# Side-chain changes in a nanobody against a GIY-YIG domain-containing protein

The starting design is a 124-residue nanobody that rests mainly through CDR2 and CDR3 against the strands of its target, a GIY-YIG domain-containing protein from a Dehalococcoidia bacterium. All structures and binding changes described here are computational predictions, not observations.

Target sequence: MAETPTISWAGTSGEKYLYWIYAIGTSFKAEPGNYIFAKETKPNTWAPVYIGQTGNLSERLNNHDEMPCIKRNGGTHIHAHINNAGETTRLAEERDLVSKWSPPCNG

Starting nanobody: QVQLVESGGGLVQAGGSLKVSCAASGRTISNYIVAWFRQAPGKEREFVSGISDGGSTPYADSVKGRFTISRDNTKNTVSLQMDSLKPEDTAVYYCAAVNPDETTTLTRKSYEYWGQGTQVTVSS

The predicted pose of the binder on its target:
């Protein structure tokens, strides 16, 4: 049975953001979006390794600068969603999530 | 304690448009994740689109670019605008809602409340 794998991530604000779950290596279309490199710490429980946003998921996720840190910290998946609401909105979501989760590869 | 009622289904020609709506009662669902699923005859119920309180709106690849999910918290409703409809979109469309306490994966089983569905039929 094929089910669509999604996940809700909560930020500092308490707002929830709905993401698709992809394996690292998945090809993405040239769409703006928010993304999280993540590891599964136990079944259906995830920790973020890097949280970001981009105007172009295909370009940003093809050869990410933080991949060495992501691999060192056990990242296996990319959670992502298209976000056409503009850069200001994408940055606000990113900050909300980074503030809550403090991923090891974000700065 | 949340009841979900879908409306707006019907018969439409290929290439046409239709809007289905999901009205919630019993409780405000403004902070819920709401999703549309659909089930064609002989197939499993599949995710179509979802909307979070943070505004994220993932779409299944088969409907991306043609369907738009939206939320109106003043009316406690979530809607799915369906454009460029194809015969393959024929299905019963269900809305579903959940408000998870923590980060976890969401599958069909994760959704706590379900409507009874509305039929969408796309003729060639």
């Amino acid at each position: 049975m094929a089910e669509t794998p999604t996940i809700s991530w909560a930020g500092t604000s308490g707002e929830k953001y709905l993401y698709w779950i992809y394996a690292i290596g998945t090809s993405f279309k040239a769409e703006p979006g928010n993304y999280i490199f993540a590891k599964e710490t136990k079944p259906n429980t995830w920790a973020p390794v890097y949280i970001g946003q981009t105007g172009n998921l295909s370009e940003r996720l093809n050869n990410h600068d933080e991949m060495p840190c992501i691999k060192r910290n056990g990242g296996t998946h990319i959670h992502a969603h298209i976000n056409n609401a503009g850069e200001t909105t994408r940055l606000a979501e990113e900050r909300d999530l980074v503030s809550k989760w403090s991923p090891p590869c974000n700065g | 304690q949340v009841q979900l009622v879908e409306s707006g289904g019907g018969l439409v020609q290929a290439g046409g448009s239709l809007k289905v709506s999901c009205a919630a009662s019993g409780r405000t669902i403004s902070n819920y994740i709401v999703a549309w699923f659909r089930q064609a005859p002989g197939k499993e119920r599949e995710f179509v689109s979802g909307i979070s309180d943070g505004g994220s709106t993932p779409y299944a690849d088969s409907v991306k670019g043609r369907f738009t999910i939206s939320r109106d918290n003043t009316k406690n409703t979530v809607s799915l605008q369906m454009d460029s409809l194809k015969p393959e979109d024929t299905a019963v469309y269900y809305c579903a809602a959940v408000n998870p306490d923590e980060t976890t994966t969401l599958t069909r089983k994760s959704y706590e409340y379900w409507g009874q569905g509305t039929q969408v039929t796309v003729s060639s």

Numbering is sequential along each chain rather than by an antibody scheme. CDR2 follows target residues E15 to L18, while CDR3 forms backbone hydrogen bonds with the target's T6 and S8 and reaches its helical W101. Each candidate alters the current lead, initially this design. Changed residues always belong to the nanobody, and their contact partners to the target.

## T107->W

T107 in CDR3 packs against E3 and hydrogen-bonds to it. With tryptophan, the modelled interaction gets much weaker. No reliable binding arrangement emerges, perhaps because this design depends on the threonine's hydrogen bond.

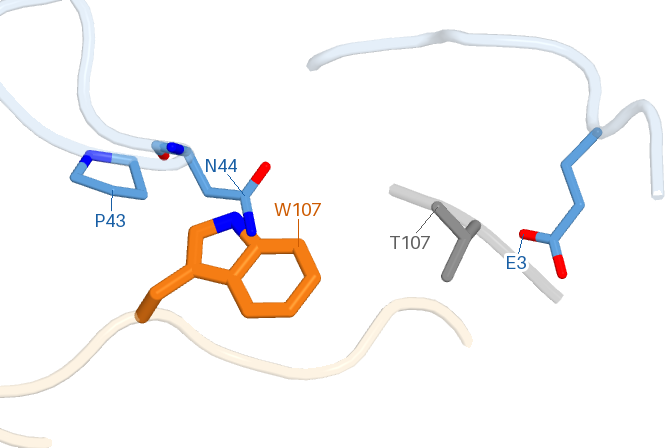
T107->W overlaid on the earlier pose near target E3, P43 and N44, with the old side chain gray, the new one orange and target residues blue. Here and below, any dashes link polar atoms that lie close in one sampled model; the discussion ignores those that don't recur across predictions.

## G54->F

G54 in CDR2 makes a backbone-to-backbone hydrogen bond with K16. Phenylalanine is predicted to be highly damaging, and the complex becomes uncertain. This close approach may require glycine's small size or conformational freedom.

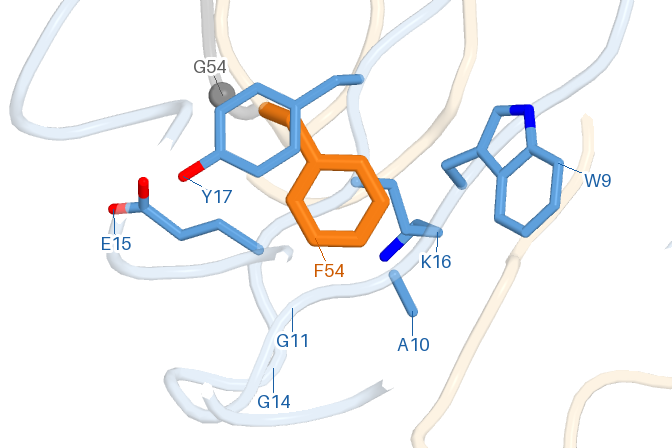
G54->F overlaid on the earlier pose near target E15, K16 and Y17.

## G54->D + L106->Y + R108->Y

G54 bonds to K16; in CDR3, L106 bonds through its backbone to T6, and R108 grazes E3. The candidate is far inferior by the score and has no dependable pose. Losing glycine again is a plausible cause, though the changes cannot be separated.

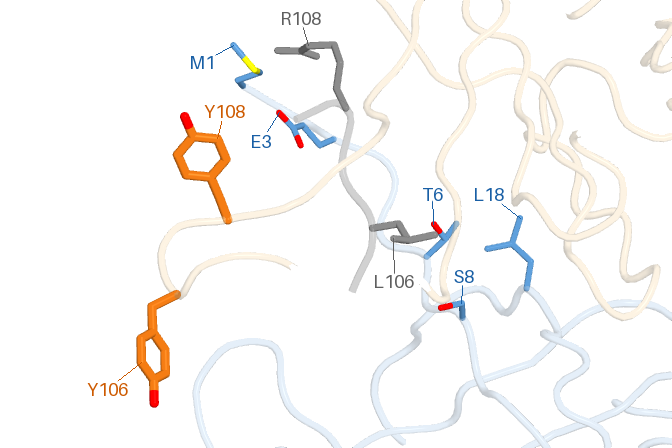
L106->Y and R108->Y overlaid on the earlier pose near target E3, T6 and S8.

## T105->Q

T105 in CDR3 lies against N44. Glutamine is predicted to be tolerated, with no clear gain, so the starting design remains the current lead. Q105 packs against I21 and N44 and hydrogen-bonds to N44 and W46, but L106 loses one bond to T6, possibly offsetting these additions.

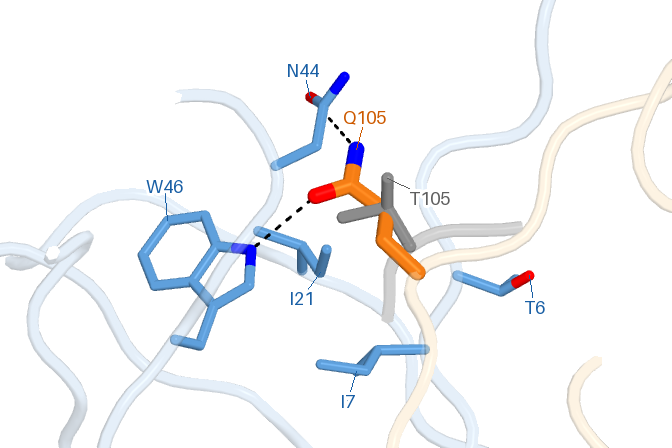
T105->Q beside target I21, N44 and W46.

## T107->A

Alanine removes the hydroxyl from T107, the partner of E3. The change is predicted to diminish binding sharply. The nanobody has no well-defined placement, again suggesting that the E3 contact matters in the starting design.

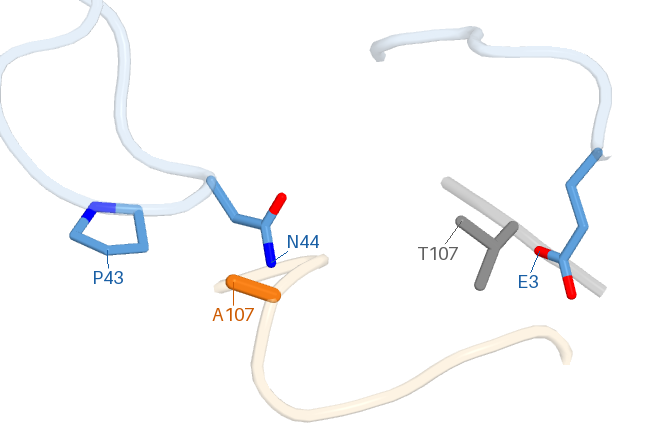
T107->A overlaid on the earlier pose near target E3 and N44.

## T103->V

T103 in CDR3 sits against I7, W9 and W101. With valine, the modelled interaction gets much stronger, and this candidate becomes the current lead.

V103 keeps the same partners. Valine resembles threonine in shape but has a methyl in place of the hydroxyl, which probably suits this hydrophobic cluster better. Neighbouring E102 gains a backbone hydrogen bond with A10 and a salt bridge with target K100, while T105 leaves N44.

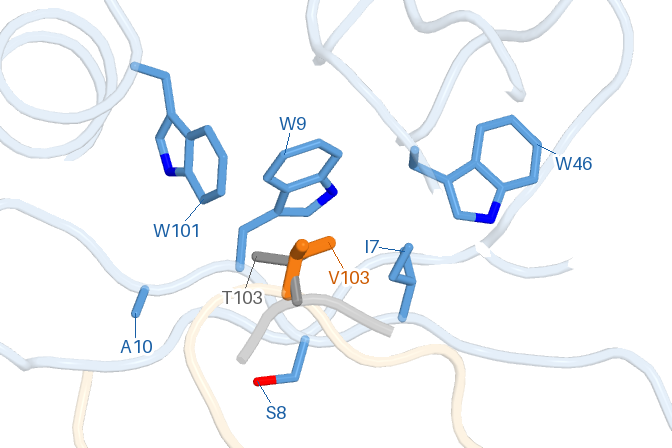
T103->V among target I7, W9 and W101.

## P58->L + V103->T + Y111->F

P58 in CDR2 rests on L18 and W20, V103 occupies the hydrophobic cluster, and Y111 in CDR3 brushes T6. Together, the changes are predicted to diminish binding.

L58 reaches further, to T6, Y19 and H81, but T103 loses I7 while bonding to the W46 backbone, and F111 has no steady partner. Nanobody N31 and G54 also lose hydrogen bonds to K16. These losses may outweigh the wider packing, although no single change can be blamed.

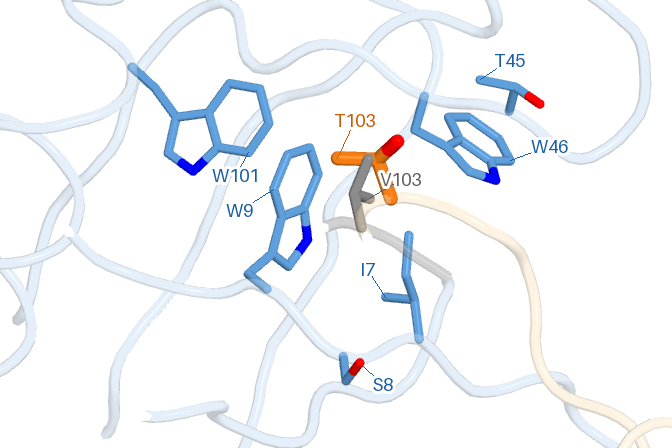
V103->T near target I7, W9, W46 and W101.

## T107->W with V103 present

In the current lead, T107 packs against E3. Tryptophan is far inferior by the score here too, and gives no trustworthy pose. Evidently V103 alone is not enough to accommodate it.

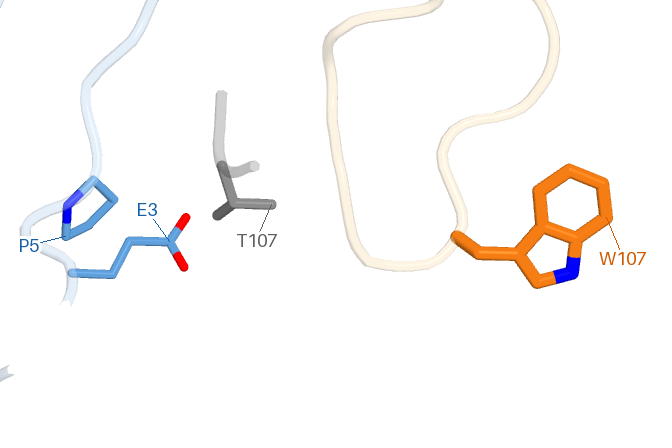
T107->W overlaid on the earlier pose near target E3 and P5.

## P100->D + L106->D + Y111->R

Within CDR3, P100 touches K16, L106 pairs with the T6 backbone, and Y111 skims T6. The combination is predicted to be severely damaging, leaving the binding geometry unresolved. Three new charges and the loss of proline's rigidity could unsettle the loop.

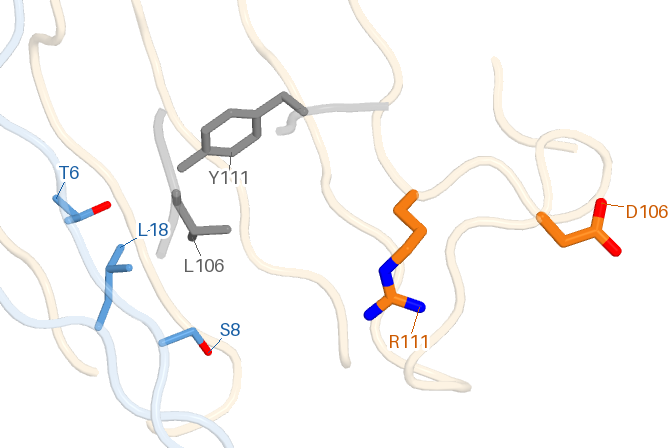
L106->D and Y111->R overlaid on the earlier pose near target T6, S8 and L18.

## D53->S

D53 in CDR2 packs against E15 and K16, and holds K16 through both a salt bridge and a hydrogen bond to its backbone. Serine makes the modelled interaction much weaker, with no convincing pose. A neutral side chain cannot form the salt bridge, which is probably an important anchor.

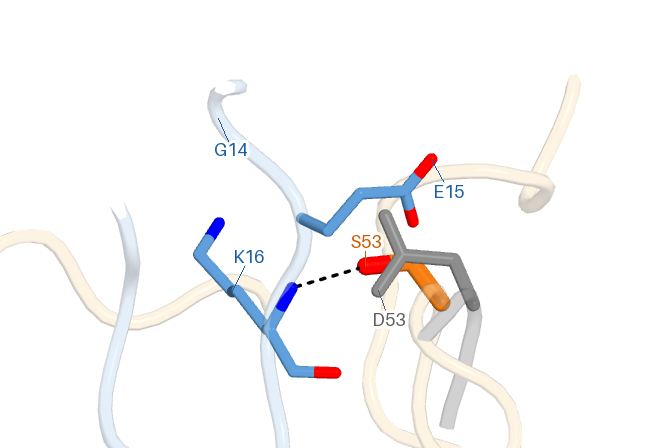
D53->S beside target E15 and K16.

## P58->A + V98->I + K109->D

P58 covers L18 and W20, whereas V98 and K109 in CDR3 have no steady target contact. Predicted binding diminishes greatly, and no clear complex results. Reduced packing at position 58 or the charge reversal at 109 could contribute, but neither is isolated.

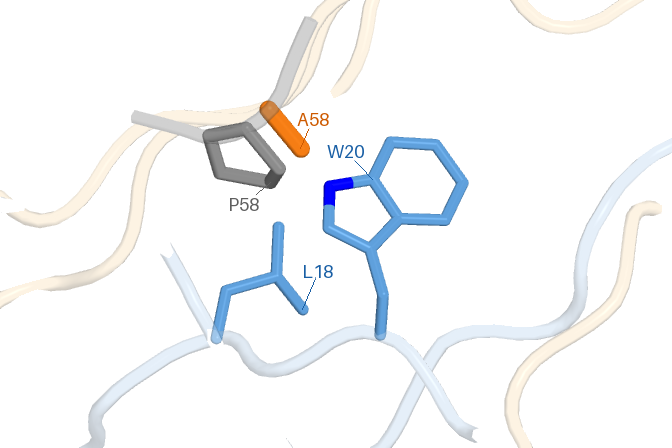
P58->A beside target L18 and W20.

## Y111->D

Y111 only just reaches T6. Aspartate is predicted to be very damaging, and the nanobody's placement becomes doubtful. So slight a contact does not explain the loss; tyrosine may instead support the shape of CDR3.

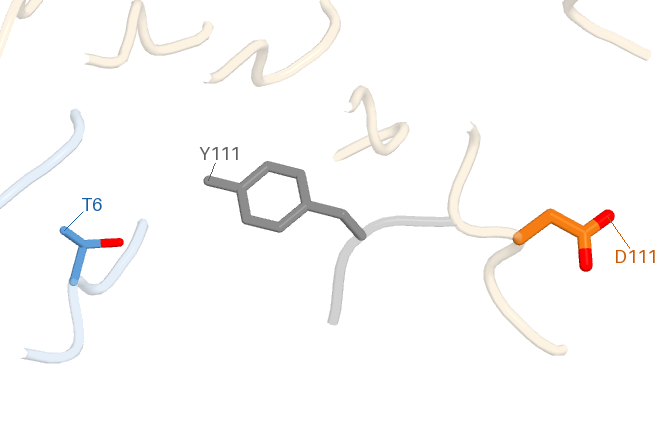
Y111->D overlaid on the earlier pose near target T6.

## T105->V

In the current lead, T105 hydrogen-bonds to W46. Valine is predicted to be advantageous and is carried forward alongside V103.

V105 gives up that bond and packs against P5, I7 and N44, while nanobody S52 gains contact with L18. A compact nonpolar group appears to serve this site better than the polar threonine or glutamine.

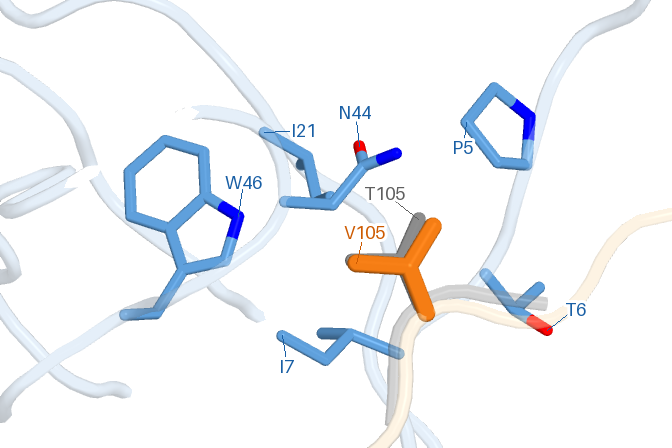
T105->V among target P5, I7, N44 and W46.

## D53->R + S56->N + R108->T

D53 forms a salt bridge with K16, and R108 now forms one with E3. S56 in CDR2 touches Y17, L18 and H81 and bonds to the L18 backbone. The modelled interaction gets far weaker, without a credible pose. Removing both salt bridges and placing a positive charge beside K16 are likely contributors.

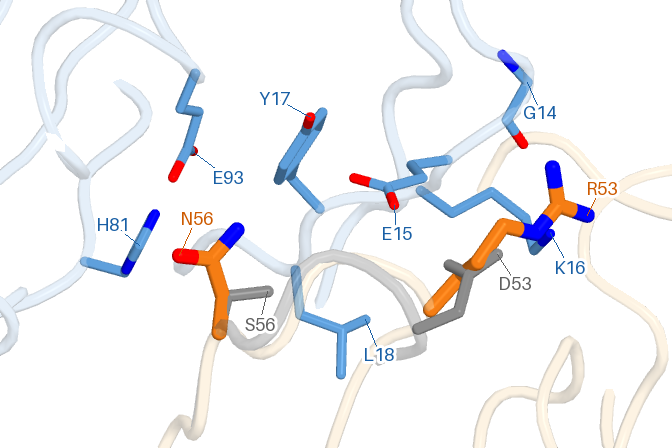
S56->N and D53->R overlaid on the earlier pose near target K16, Y17, L18 and H81.

## Y111->F

Phenylalanine keeps the ring of Y111, which marginally contacts T6, and removes its hydroxyl. The candidate is much inferior by the score, and its pose is uncertain. The target contacts offer no explanation, but an aromatic ring alone seems insufficient here.

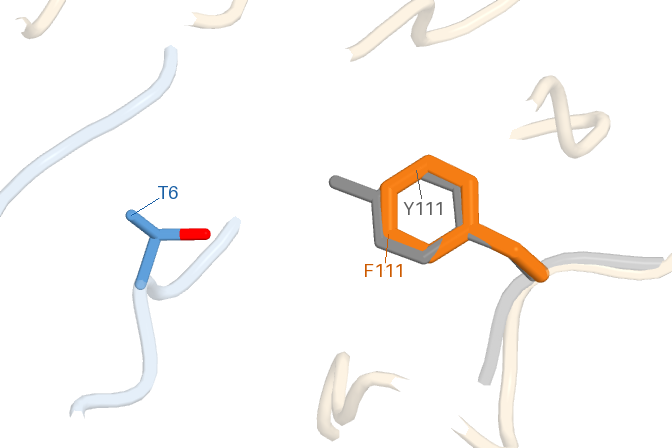
Y111->F overlaid on the earlier pose near target T6.

## V98->I + E102->D + T107->W

V98 has no steady partner, and T107 now only grazes E3 and P5. E102 bonds to the A10 backbone, packs against target K100 and W101, and forms a salt bridge with K100. The combination is predicted to boost binding greatly, and all three changes enter the current lead.

I98 still makes no steady contact, D102 preserves the glutamate's interactions, and W107 spreads across E3, P5 and N44. Since tryptophan was previously damaging in the predictions, its fit probably depends on V105, I98 or D102. No change can take the credit alone.

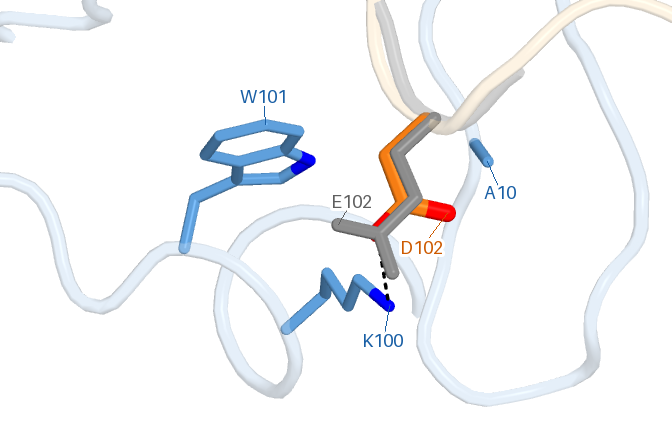
E102->D beside target A10, K100 and W101.

## G55->M

G55 in CDR2 has no lasting target contact. Methionine is predicted to be tolerated, leaving binding about the same, and is not retained. M55 also finds no partner, which probably explains the lack of effect.

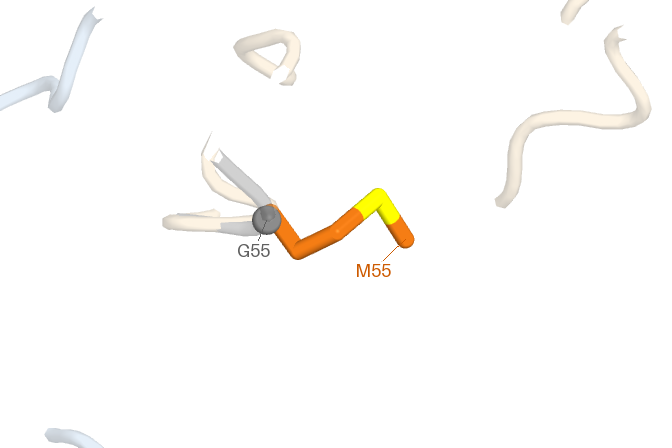
G55->M, with no target residue close enough to be drawn.

## V103->T + V105->T + W107->T

These changes restore the original threonines where V103 meets I7, W9 and W101, V105 meets P5, I7 and N44, and W107 meets E3, P5 and N44. The modelled interaction gets much weaker.

T103 and T105 hydrogen-bond to W46, and T105 also to N44, but both lose I7. T107 has no steady contact, and D102 loses its bond to A10. The added hydrogen bonds apparently fail to replace the nonpolar packing.

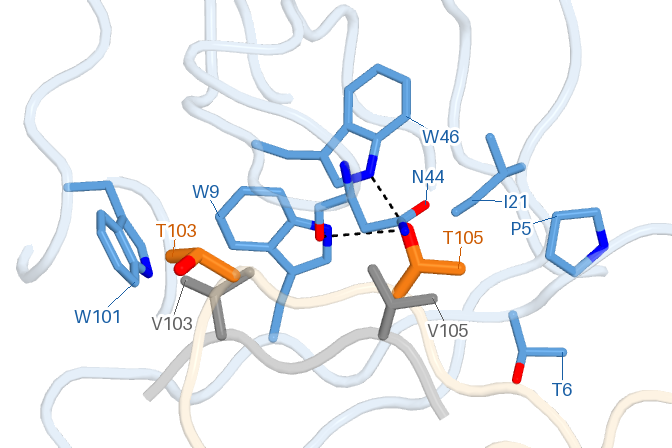
V105->T and V103->T near target P5, W9, N44, W46 and W101.

## V105->L

V105 nestles against P5, I7 and N44. Leucine is predicted to be strongly damaging and yields no reliable arrangement. Because the longer glutamine was tolerated in the starting design, size alone is an incomplete explanation; leucine's branching may fit poorly, particularly with W107 nearby.

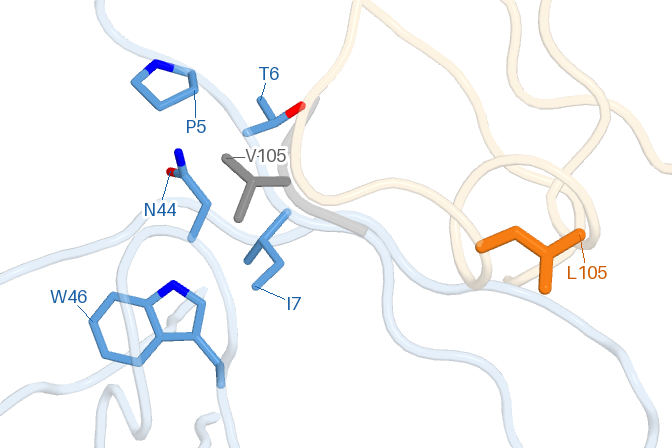
V105->L overlaid on the earlier pose near target P5, I7 and N44.

## The resulting design

The best design carries V98->I + E102->D + T103->V + T105->V + T107->W, all in CDR3. It is far superior to the start by the score, and its interface is predicted with confidence.

Final nanobody: QVQLVESGGGLVQAGGSLKVSCAASGRTISNYIVAWFRQAPGKEREFVSGISDGGSTPYADSVKGRFTISRDNTKNTVSLQMDSLKPEDTAVYYCAAINPDDVTVLWRKSYEYWGQGTQVTVSS

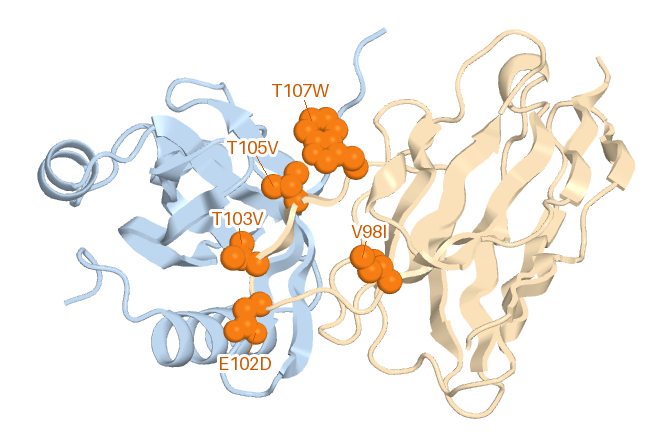
The whole final complex, with the target pale blue, the nanobody pale orange and side chains that differ from the start as orange spheres.

## What the target wants from a binder

The predictions favor preserving the CDR2 contacts along target K16 to W20: an acidic D53 opposite K16, glycine at 54, S56 bonded to the L18 backbone, and P58 against L18 and W20. Single changes support the first two, while the others were altered only in combinations.

In CDR3, they favor backbone bonds from nanobody positions 102, 104 and 106 to target A10, S8 and T6, with an acidic residue at 102 facing target K100. Valine is preferred at 103, against I7, W9 and W101, and at 105, against P5 and I7. Tryptophan at 107 is favored only in the company of V105, I98 and D102.

The predictions argue against removing the charge at 53, enlarging G54, placing leucine at 105, or exchanging the valines' packing for extra hydrogen bonds. They also favor keeping Y111, despite how little of the target it touches.